# Antibody Fv substitutions against ribonuclease VapC

The target is ribonuclease VapC from an unclassified Candidatus Omnitrophota bacterium.

Target (residues written without a prefix): MTFLDTNVILRYFVWDDPVKGERARRLFARIHAGRERVMTSVLVVAEVVWVAESQYGYPKVKLIELLQRFLNTPNLEIDRKDLLLAAVNLFELQPIDFIDAYHAVLMQTLGIQQIYSYDTDFDHVAGLRRIEP

Starting Fv (heavy chain H: and light chain L:, each numbered sequentially): VH: EVQLQESGPSLVKPSQTLSLTCSVTGDSVTSQAWSWIRKFPGNKLEYMGYISYRGRTFYHPSLKSRISITRDTSKNQHYLQLSSVTTEDTATYYCANGLLEYWGEGTLVTVSA VL: DIVLTQSPATLSVTPGDSVSLSCRASQSVLVFLHWYQQKSHESPRLLIKYASTLVSGIPSRFSGSGSGTDFTLSINSVETEDFGMYFCQQGYLIPFTFGGGTKLEIK

This is the structural model for those sequences.
Amino acid sequence: MTFLDTNVILRYFVWDDPVKGERARRLFARIHAGRERVMTSVLVVAEVVWVAESQYGYPKVKLIELLQRFLNTPNLEIDRKDLLLAAVNLFELQPIDFIDAYHAVLMQTLGIQQIYSYDTDFDHVAGLRRIEP
Amino acid sequence: EVQLQESGPSLVKPSQTLSLTCSVTGDSVTSQAWSWIRKFPGNKLEYMGYISYRGRTFYHPSLKSRISITRDTSKNQHYLQLSSVTTEDTATYYCANGLLEYWGEGTLVTVSA
Amino acid sequence: DIVLTQSPATLSVTPGDSVSLSCRASQSVLVFLHWYQQKSHESPRLLIKYASTLVSGIPSRFSGSGSGTDFTLSINSVETEDFGMYFCQQGYLIPFTFGGGTKLEIK
Repeated sequence: MTFLDTNVILRYFVWDDPVKGERARRLFARIHAGRERVMTSVLVVAEVVWVAESQYGYPKVKLIELLQRFLNTPNLEIDRKDLLLAAVNLFELQPIDFIDAYHAVLMQTLGIQQIYSYDTDFDHVAGLRRIEP
Repeated sequence: EVQLQESGPSLVKPSQTLSLTCSVTGDSVTSQAWSWIRKFPGNKLEYMGYISYRGRTFYHPSLKSRISITRDTSKNQHYLQLSSVTTEDTATYYCANGLLEYWGEGTLVTVSA
Repeated sequence: DIVLTQSPATLSVTPGDSVSLSCRASQSVLVFLHWYQQKSHESPRLLIKYASTLVSGIPSRFSGSGSGTDFTLSINSVETEDFGMYFCQQGYLIPFTFGGGTKLEIK
């Protein structure tokens, strides 16, 4: 079992360094074939999305494609991948960013209906009540 | 309050294209995703697909070669087209928002010669 | 696709009875299971979202429970306006899927 870090994922999906990109592609080929078992964290996924958006200018349609390809990689373990998969759907269907979609999914799963937030984007999330301190 | 209304022909001949319109009032067609669902005789519901608020589409794999969902932001409408229909496409067609929280009234489309 | 199996297919009761309707998913949908009522000649009406959250305006005699694969819609003291079709729907993975329905009818 090996931990998969943000920068390897970015080289594979963004392809901004062809040498490291090709090495990452070969790693992902081994993962797909079941020759490697890897894991990563929700925080790494969040960082990948943030970097792809903020530093590489990915529009949301490309972020969704990246997330779908990455999260559906076989032999990749992520704690609470089930929440991440649901969050991608909410990210696609409602005008909120991915991190807010993840938290909305988490709240729905825990039965938490109220959130302290200054971010009015949560007013668009069905079943959640935004309140301010 | 958001309201959805389906419109289009109630009778379509086999091999033709079924075309339906969903008119949205009380919200913009670009404010969220919009879905199409159909209900067959015998009460079987089938999710057909959506168009996202950015215009990205998803189609149920069983319909992928025959379905198109589009929108016109100036008319605040979204559309369903289903090509090469057969009598098995006879159903009540509904539009709904992306999370299926509210639905239009539905329109029965019969496919027969 | 995630298959939702509803049981029973038909439930015959008299007004005032309390009933439970079952929905079983072929794989976990977490809490992303929703319940709809559809009366004759009407569109589906959302009753319960996220397994147990009662939608605003829906009578408190309706309740939902469950998570993962096994879900229940309960109606405490059925009223005459409650007769009709009930569907479950999973909102965990796209494409969304529906159960086959339970018809609640007068005995």

Every structure and every effect on binding described here is a computed prediction, not a measurement.

## The heavy-chain loops and CDR-L1

The first mutant combines H:Gln32Gly, H:Arg56Tyr, H:Leu99Arg and L:Phe32Leu. In the starting design, the current lead, H:Gln32 grazes Leu93, H:Arg56 forms a salt bridge with Glu92, H:Leu99 rests on Leu93 and Gln94, and L:Phe32 covers Ala86 and Val105. The mutant scores far below the lead and cannot be placed reliably on the target. Removing a salt bridge and putting a charge against Leu93 are both plausible causes, but they are not separated here.

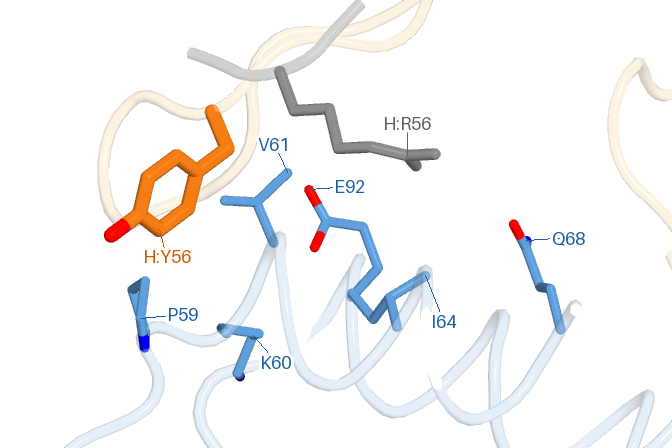
H:Arg56Tyr near target Val61, Gln68 and Glu92, with the old side chain gray, the new one orange and the target's residues blue. Each close-up shows one of several predicted models, with close polar atoms joined by dashes; the discussion ignores those that don't recur across predictions.

L:Phe32Arg replaces the ring over Ala86 and Val105 with a long, charged side chain. Predicted affinity is essentially unchanged, and the lead stays. The arginine hydrogen-bonds to Gln108, which apparently makes up for the lost nonpolar contact.

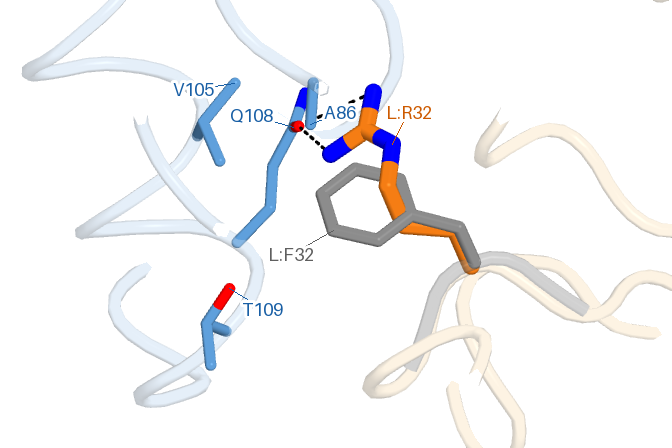
L:Phe32Arg with target Ala86, Val105, Gln108 and Thr109.

H:Ser52Tyr enlarges a CDR-H2 residue that only brushes Glu92. The calculation strongly disfavors it and finds no dependable binding mode. There is probably too little room for a ring beside the glutamate, which H:Tyr50 and H:Arg56 already engage.

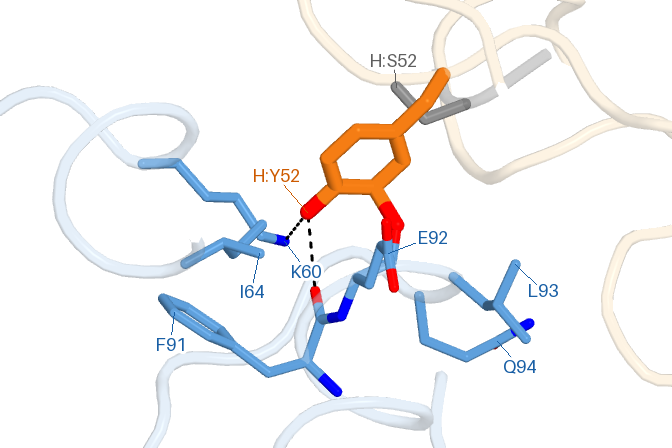
H:Ser52Tyr among target Lys60, Phe91, Glu92 and Leu93.

The next mutant joins H:Tyr53Arg, H:Glu101Asn, L:Phe32Arg and L:Ile94Met. H:Tyr53 lies against Gln94 and Pro95, H:Glu101 just reaches Ala126, L:Phe32 still covers Ala86 and Val105, and L:Ile94 sits on Asn89. The modelled interface improves, and all four substitutions enter the current lead.

H:Arg53 keeps the Pro95 contact, H:Asn101 makes no lasting contact, L:Arg32 again bonds to Gln108, and L:Met94 reaches Leu93. Elsewhere, H:Ser52 settles against Glu92 and H:Arg54 against Val61, while L:Tyr50 loses its hydrogen bond to Gln108. A flexible methionine adding nonpolar cover to Leu93 is an attractive explanation, but no substitution can be credited individually. L:Phe32Arg was neutral alone.

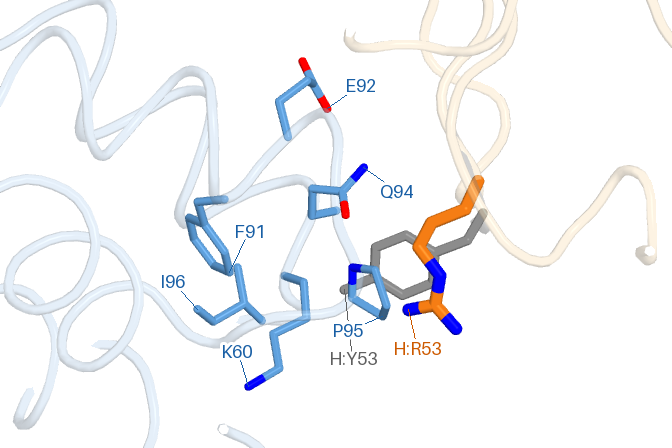
H:Tyr53Arg beside target Phe91, Gln94 and Pro95.

H:Ser31Val alters a CDR-H1 residue at the fringe of Pro95. It scores level with the lead and is not kept. Valine makes the same marginal contact, so its extra nonpolar surface seems to find nothing to bury against.

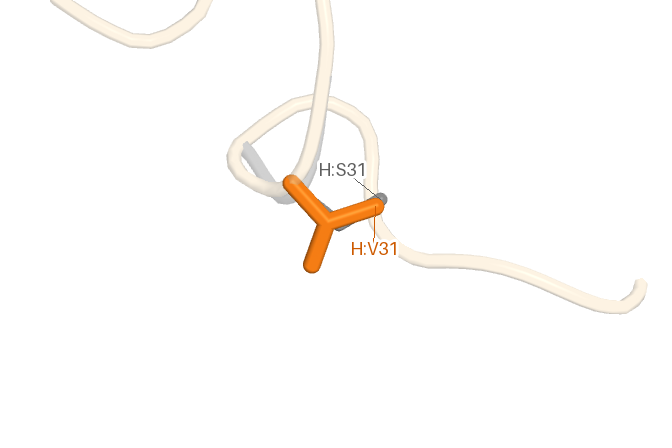
H:Ser31Val, with no target residue near enough to be drawn.

## Around Glu92, Leu85 and Gln108

H:Tyr50Phe, H:Ser52Ala, H:Arg56Lys and L:Leu93Ser come together. H:Tyr50 hydrogen-bonds to Glu92 and leans on Leu93, and H:Ser52 touches Glu92. H:Arg56 now contacts Val61 and bonds to Gln68 as well as pairing with Glu92, while L:Leu93 rests on Leu85. This is a much poorer predicted binder, with no trustworthy pose. The substitutions look mild, but they remove the hydroxyls and the guanidinium from around one carboxylate, and lysine cannot donate hydrogen bonds as widely as arginine. The loss of L:Leu93 could also contribute.

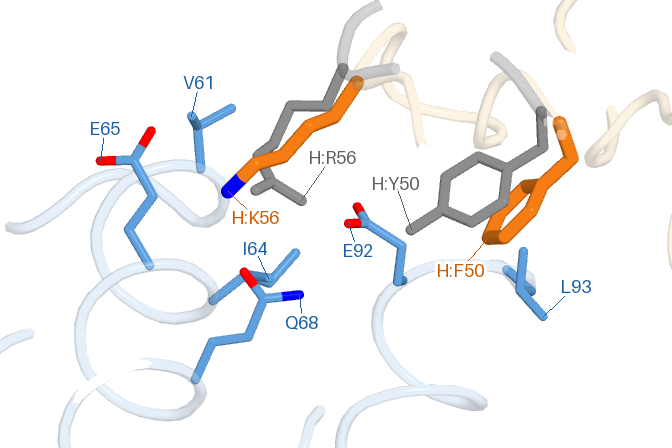
H:Arg56Lys and H:Tyr50Phe overlaid on the lead's pose, near target Gln68, Glu92 and Leu93.

L:Tyr50Phe takes the hydroxyl off the CDR-L2 ring that lies on Gln108. The calculation is indifferent, so tyrosine stays. Phenylalanine makes the same contact, and little was presumably at stake, since the hydroxyl had already stopped bonding to Gln108.

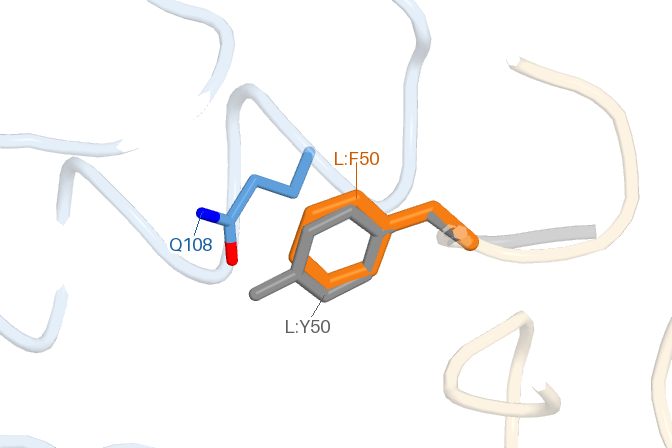
L:Tyr50Phe next to target Gln108.

Another combination is H:Tyr50Phe, H:Arg56Gln, L:Leu30Ile and L:Leu93Val. The heavy-chain residues are the donors to Glu92, while L:Leu30 touches Asp82 and L:Leu93 touches Leu85. Predicted affinity decreases sharply, and the placement of the Fv becomes uncertain. Again Glu92 would lose a hydroxyl partner, and now a countercharge too, although the light-chain substitutions cannot be excluded as causes.

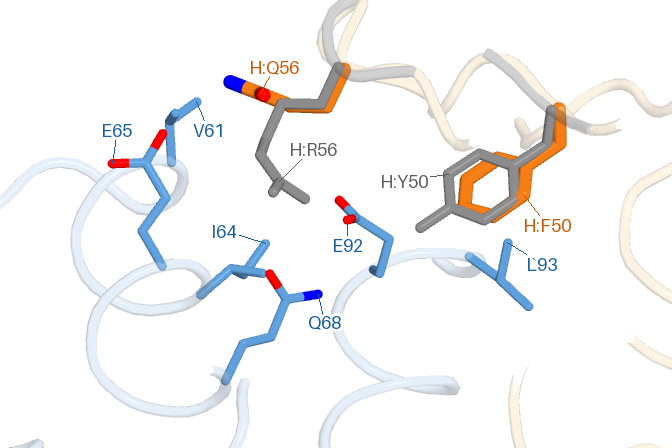
H:Arg56Gln and H:Tyr50Phe overlaid on the lead's pose, with target Val61, Gln68, Glu92 and Leu93.

L:Leu93Trp changes only the CDR-L3 residue on Leu85. It scores far below the lead, and no convincing complex emerges. The indole may be too bulky for the space near Leu85 and Asn89, or it may distort the loop.

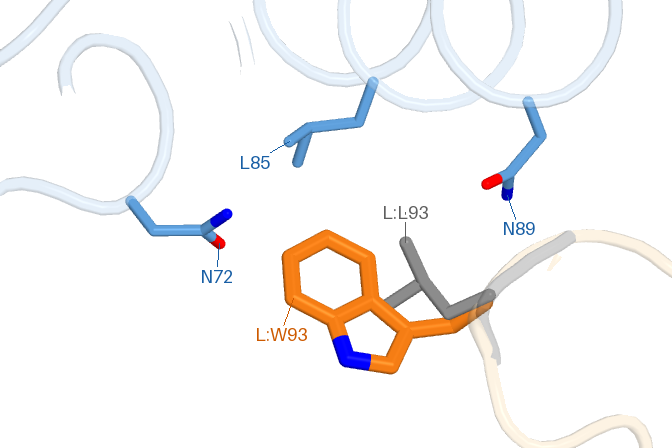
L:Leu93Trp overlaid on the lead's pose, near target Asn72, Leu85 and Asn89.

H:Ser52Gly removes the small side chain lying against Glu92. The modelled interface deteriorates severely, leaving no reliable pose. With tyrosine also disfavored, this position seems to need something small that still supports CDR-H2, and glycine may leave the loop too flexible.

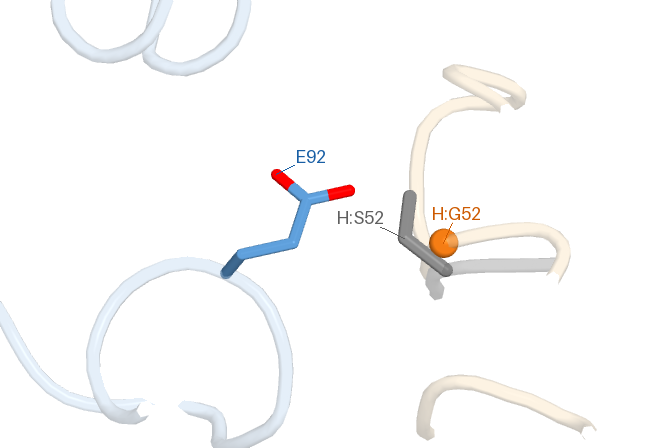
H:Ser52Gly beside target Glu92.

L:Leu93Tyr puts a smaller, more polar aromatic than tryptophan in place of the leucine on Leu85. It too is heavily disfavored by the calculation, which cannot settle on a docking. Both rings fare badly, and the combinations containing serine or valine did as well, so leucine's particular shape may suit this loop.

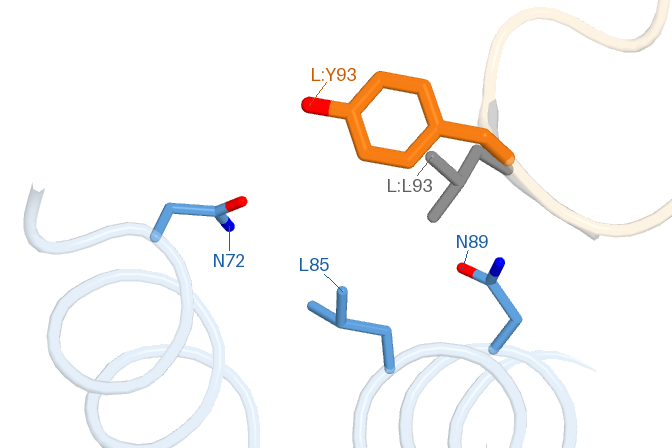
L:Leu93Tyr overlaid on the lead's pose, with target Asn72, Leu85 and Asn89.

L:Tyr50Ile exchanges the ring on Gln108 for a branched aliphatic side chain. Predicted affinity increases, and this becomes the current lead. Isoleucine keeps the Gln108 contact, and across the interface H:Arg56 picks up a salt bridge with Glu65. A more compact residue may let the Fv seat slightly differently, though the local contacts do not explain the gain.

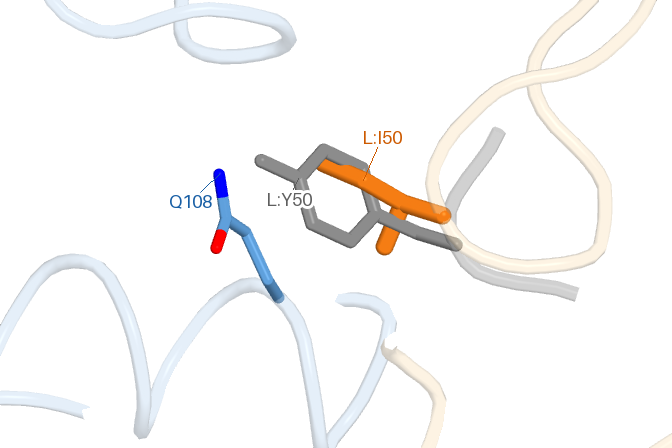
L:Tyr50Ile against target Gln108.

## The Lys60 helix, the Leu93 patch and the light-chain edge

H:Arg54Leu replaces an arginine that lies against Lys60 and Val61. The mutant is a better predicted binder and takes over as the current lead. Leucine keeps both contacts without holding a positive charge beside the lysine, which is the likely benefit. Its neighbor H:Arg53 now lies against Gln94 and hydrogen-bonds to the backbone of Phe91 and Gln94. L:Leu93 loses touch with Leu85, suggesting that its importance lies less in that contact than in fitting the loop.

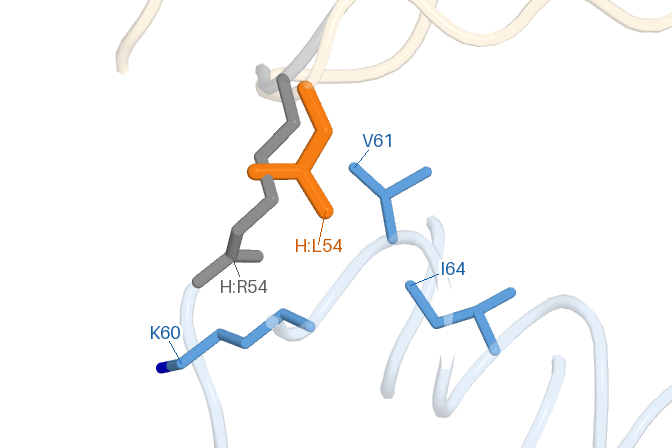
H:Arg54Leu with target Lys60, Val61 and Ile64.

H:Ser31Ile, H:Arg56Phe, H:Leu99Tyr and L:Tyr92Phe are made together. H:Ser31 skims Pro95, and H:Arg56 lies along Val61 and Ile64 while bonding to Gln68 and Glu92. H:Leu99 nestles among Leu90, Leu93 and Gln94. L:Tyr92 covers Asp82 and Ala86, with its backbone bonded to Asn89. The mutant scores far below the lead and has no well-defined pose. Losing the arginine's polar bonds and crowding the H:Leu99 site are the likeliest causes, but neither is tested alone.

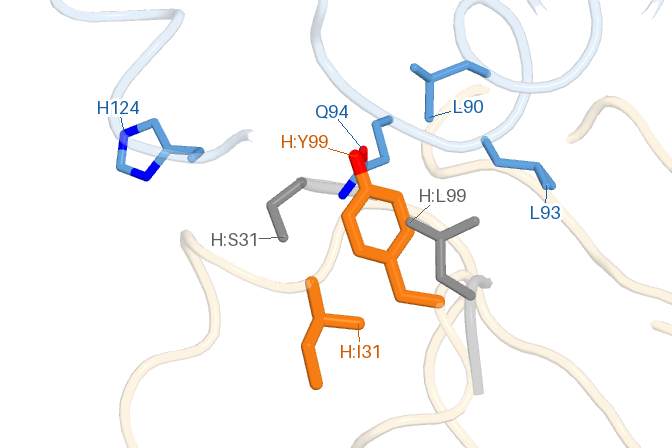
H:Leu99Tyr and H:Ser31Ile overlaid on the lead's pose, near target Leu90, Leu93, Gln94 and His124.

L:Tyr92Asp swaps the ring over Asp82 and Ala86 for a short acid. Predicted affinity decreases steeply, and the complex is no longer modelled with confidence. The substitution strips away packing surface and would bring a carboxylate near Asp82, where repulsion is expected.

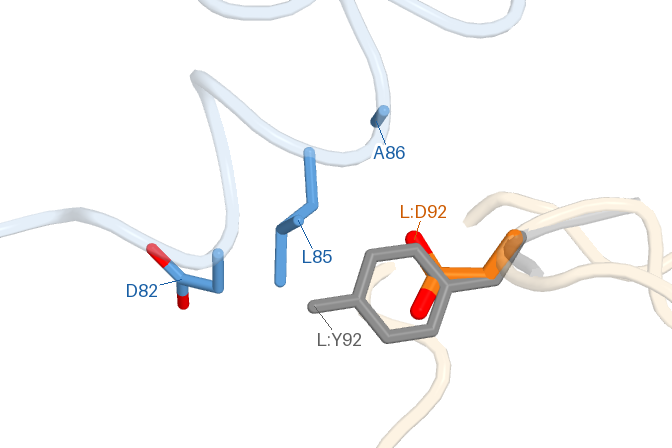
L:Tyr92Asp overlaid on the lead's pose, beside target Asp82, Leu85 and Ala86.

H:Tyr50His shortens the aromatic residue that bonds to Glu92 and rests on both it and Leu93. The modelled interface deteriorates, although the Fv still docks. Histidine retains Leu93 but no longer reaches Glu92. Also lost are the backbone hydrogen bond between H:Ala33 and Leu93, the H:Arg53 bond to Phe91 and the H:Leu99 contact with Leu90. The tyrosine's reach thus appears to hold the surrounding heavy-chain loops in register.

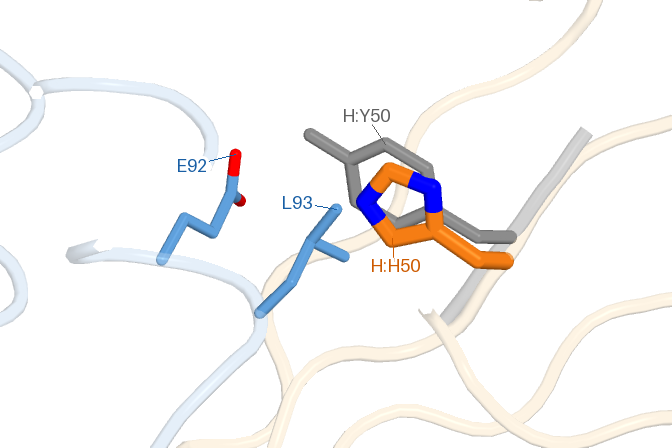
H:Tyr50His with target Glu92 and Leu93.

L:Ile50Leu changes the branching of the residue on Gln108. Predicted affinity holds steady, and isoleucine is retained. Leucine keeps Gln108 and also reaches Ala126, but that peripheral contact seems to add little.

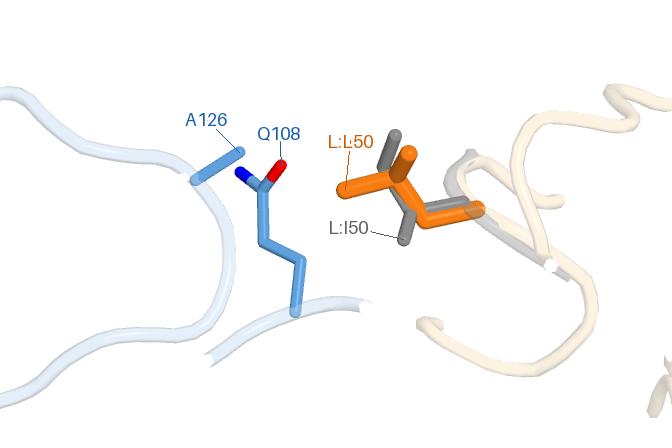
L:Ile50Leu between target Gln108 and Ala126.

## What VapC asks of a binder

The best design carries H:Tyr53Arg, H:Arg54Leu, H:Glu101Asn, L:Phe32Arg, L:Tyr50Ile and L:Ile94Met. It scores far above the starting Fv, and its interface is predicted with confidence.

Final Fv: VH: EVQLQESGPSLVKPSQTLSLTCSVTGDSVTSQAWSWIRKFPGNKLEYMGYISRLGRTFYHPSLKSRISITRDTSKNQHYLQLSSVTTEDTATYYCANGLLNYWGEGTLVTVSA VL: DIVLTQSPATLSVTPGDSVSLSCRASQSVLVRLHWYQQKSHESPRLLIKIASTLVSGIPSRFSGSGSGTDFTLSINSVETEDFGMYFCQQGYLMPFTFGGGTKLEIK

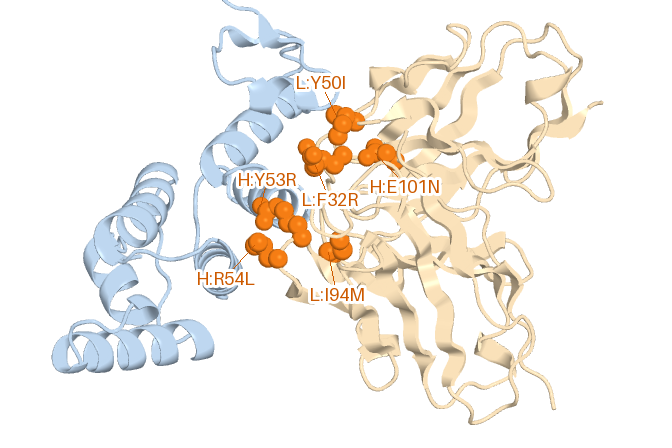
The whole final complex, with the target pale blue, the Fv pale orange and the side chains that differ from the start as orange spheres.

The predictions favor a binder centered on target Glu92 and Leu93. Glu92 is best met by the long hydrogen-bond donor H:Tyr50, the small H:Ser52 and the positive H:Arg56, though that arginine was only ever replaced in combinations. Leu93 takes nonpolar cover from H:Tyr50, H:Leu99, L:Met94 and L:Phe96, along with a backbone bond to H:Ala33. H:Arg53 adds bonds to the neighboring target backbone.

On the flanks, the calculation prefers leucine to arginine at H:54, against Lys60 and Val61, and an aliphatic residue to a ring at L:50, against Gln108. It also favors keeping L:Tyr92 over Asp82 and Ala86, with L:Leu93 beside it. H:31 and L:32 appear more permissive. The predictions argue against an acid facing Asp82, aromatic bulk at H:52 or L:93, glycine at H:52, and weakening the polar network around Glu92.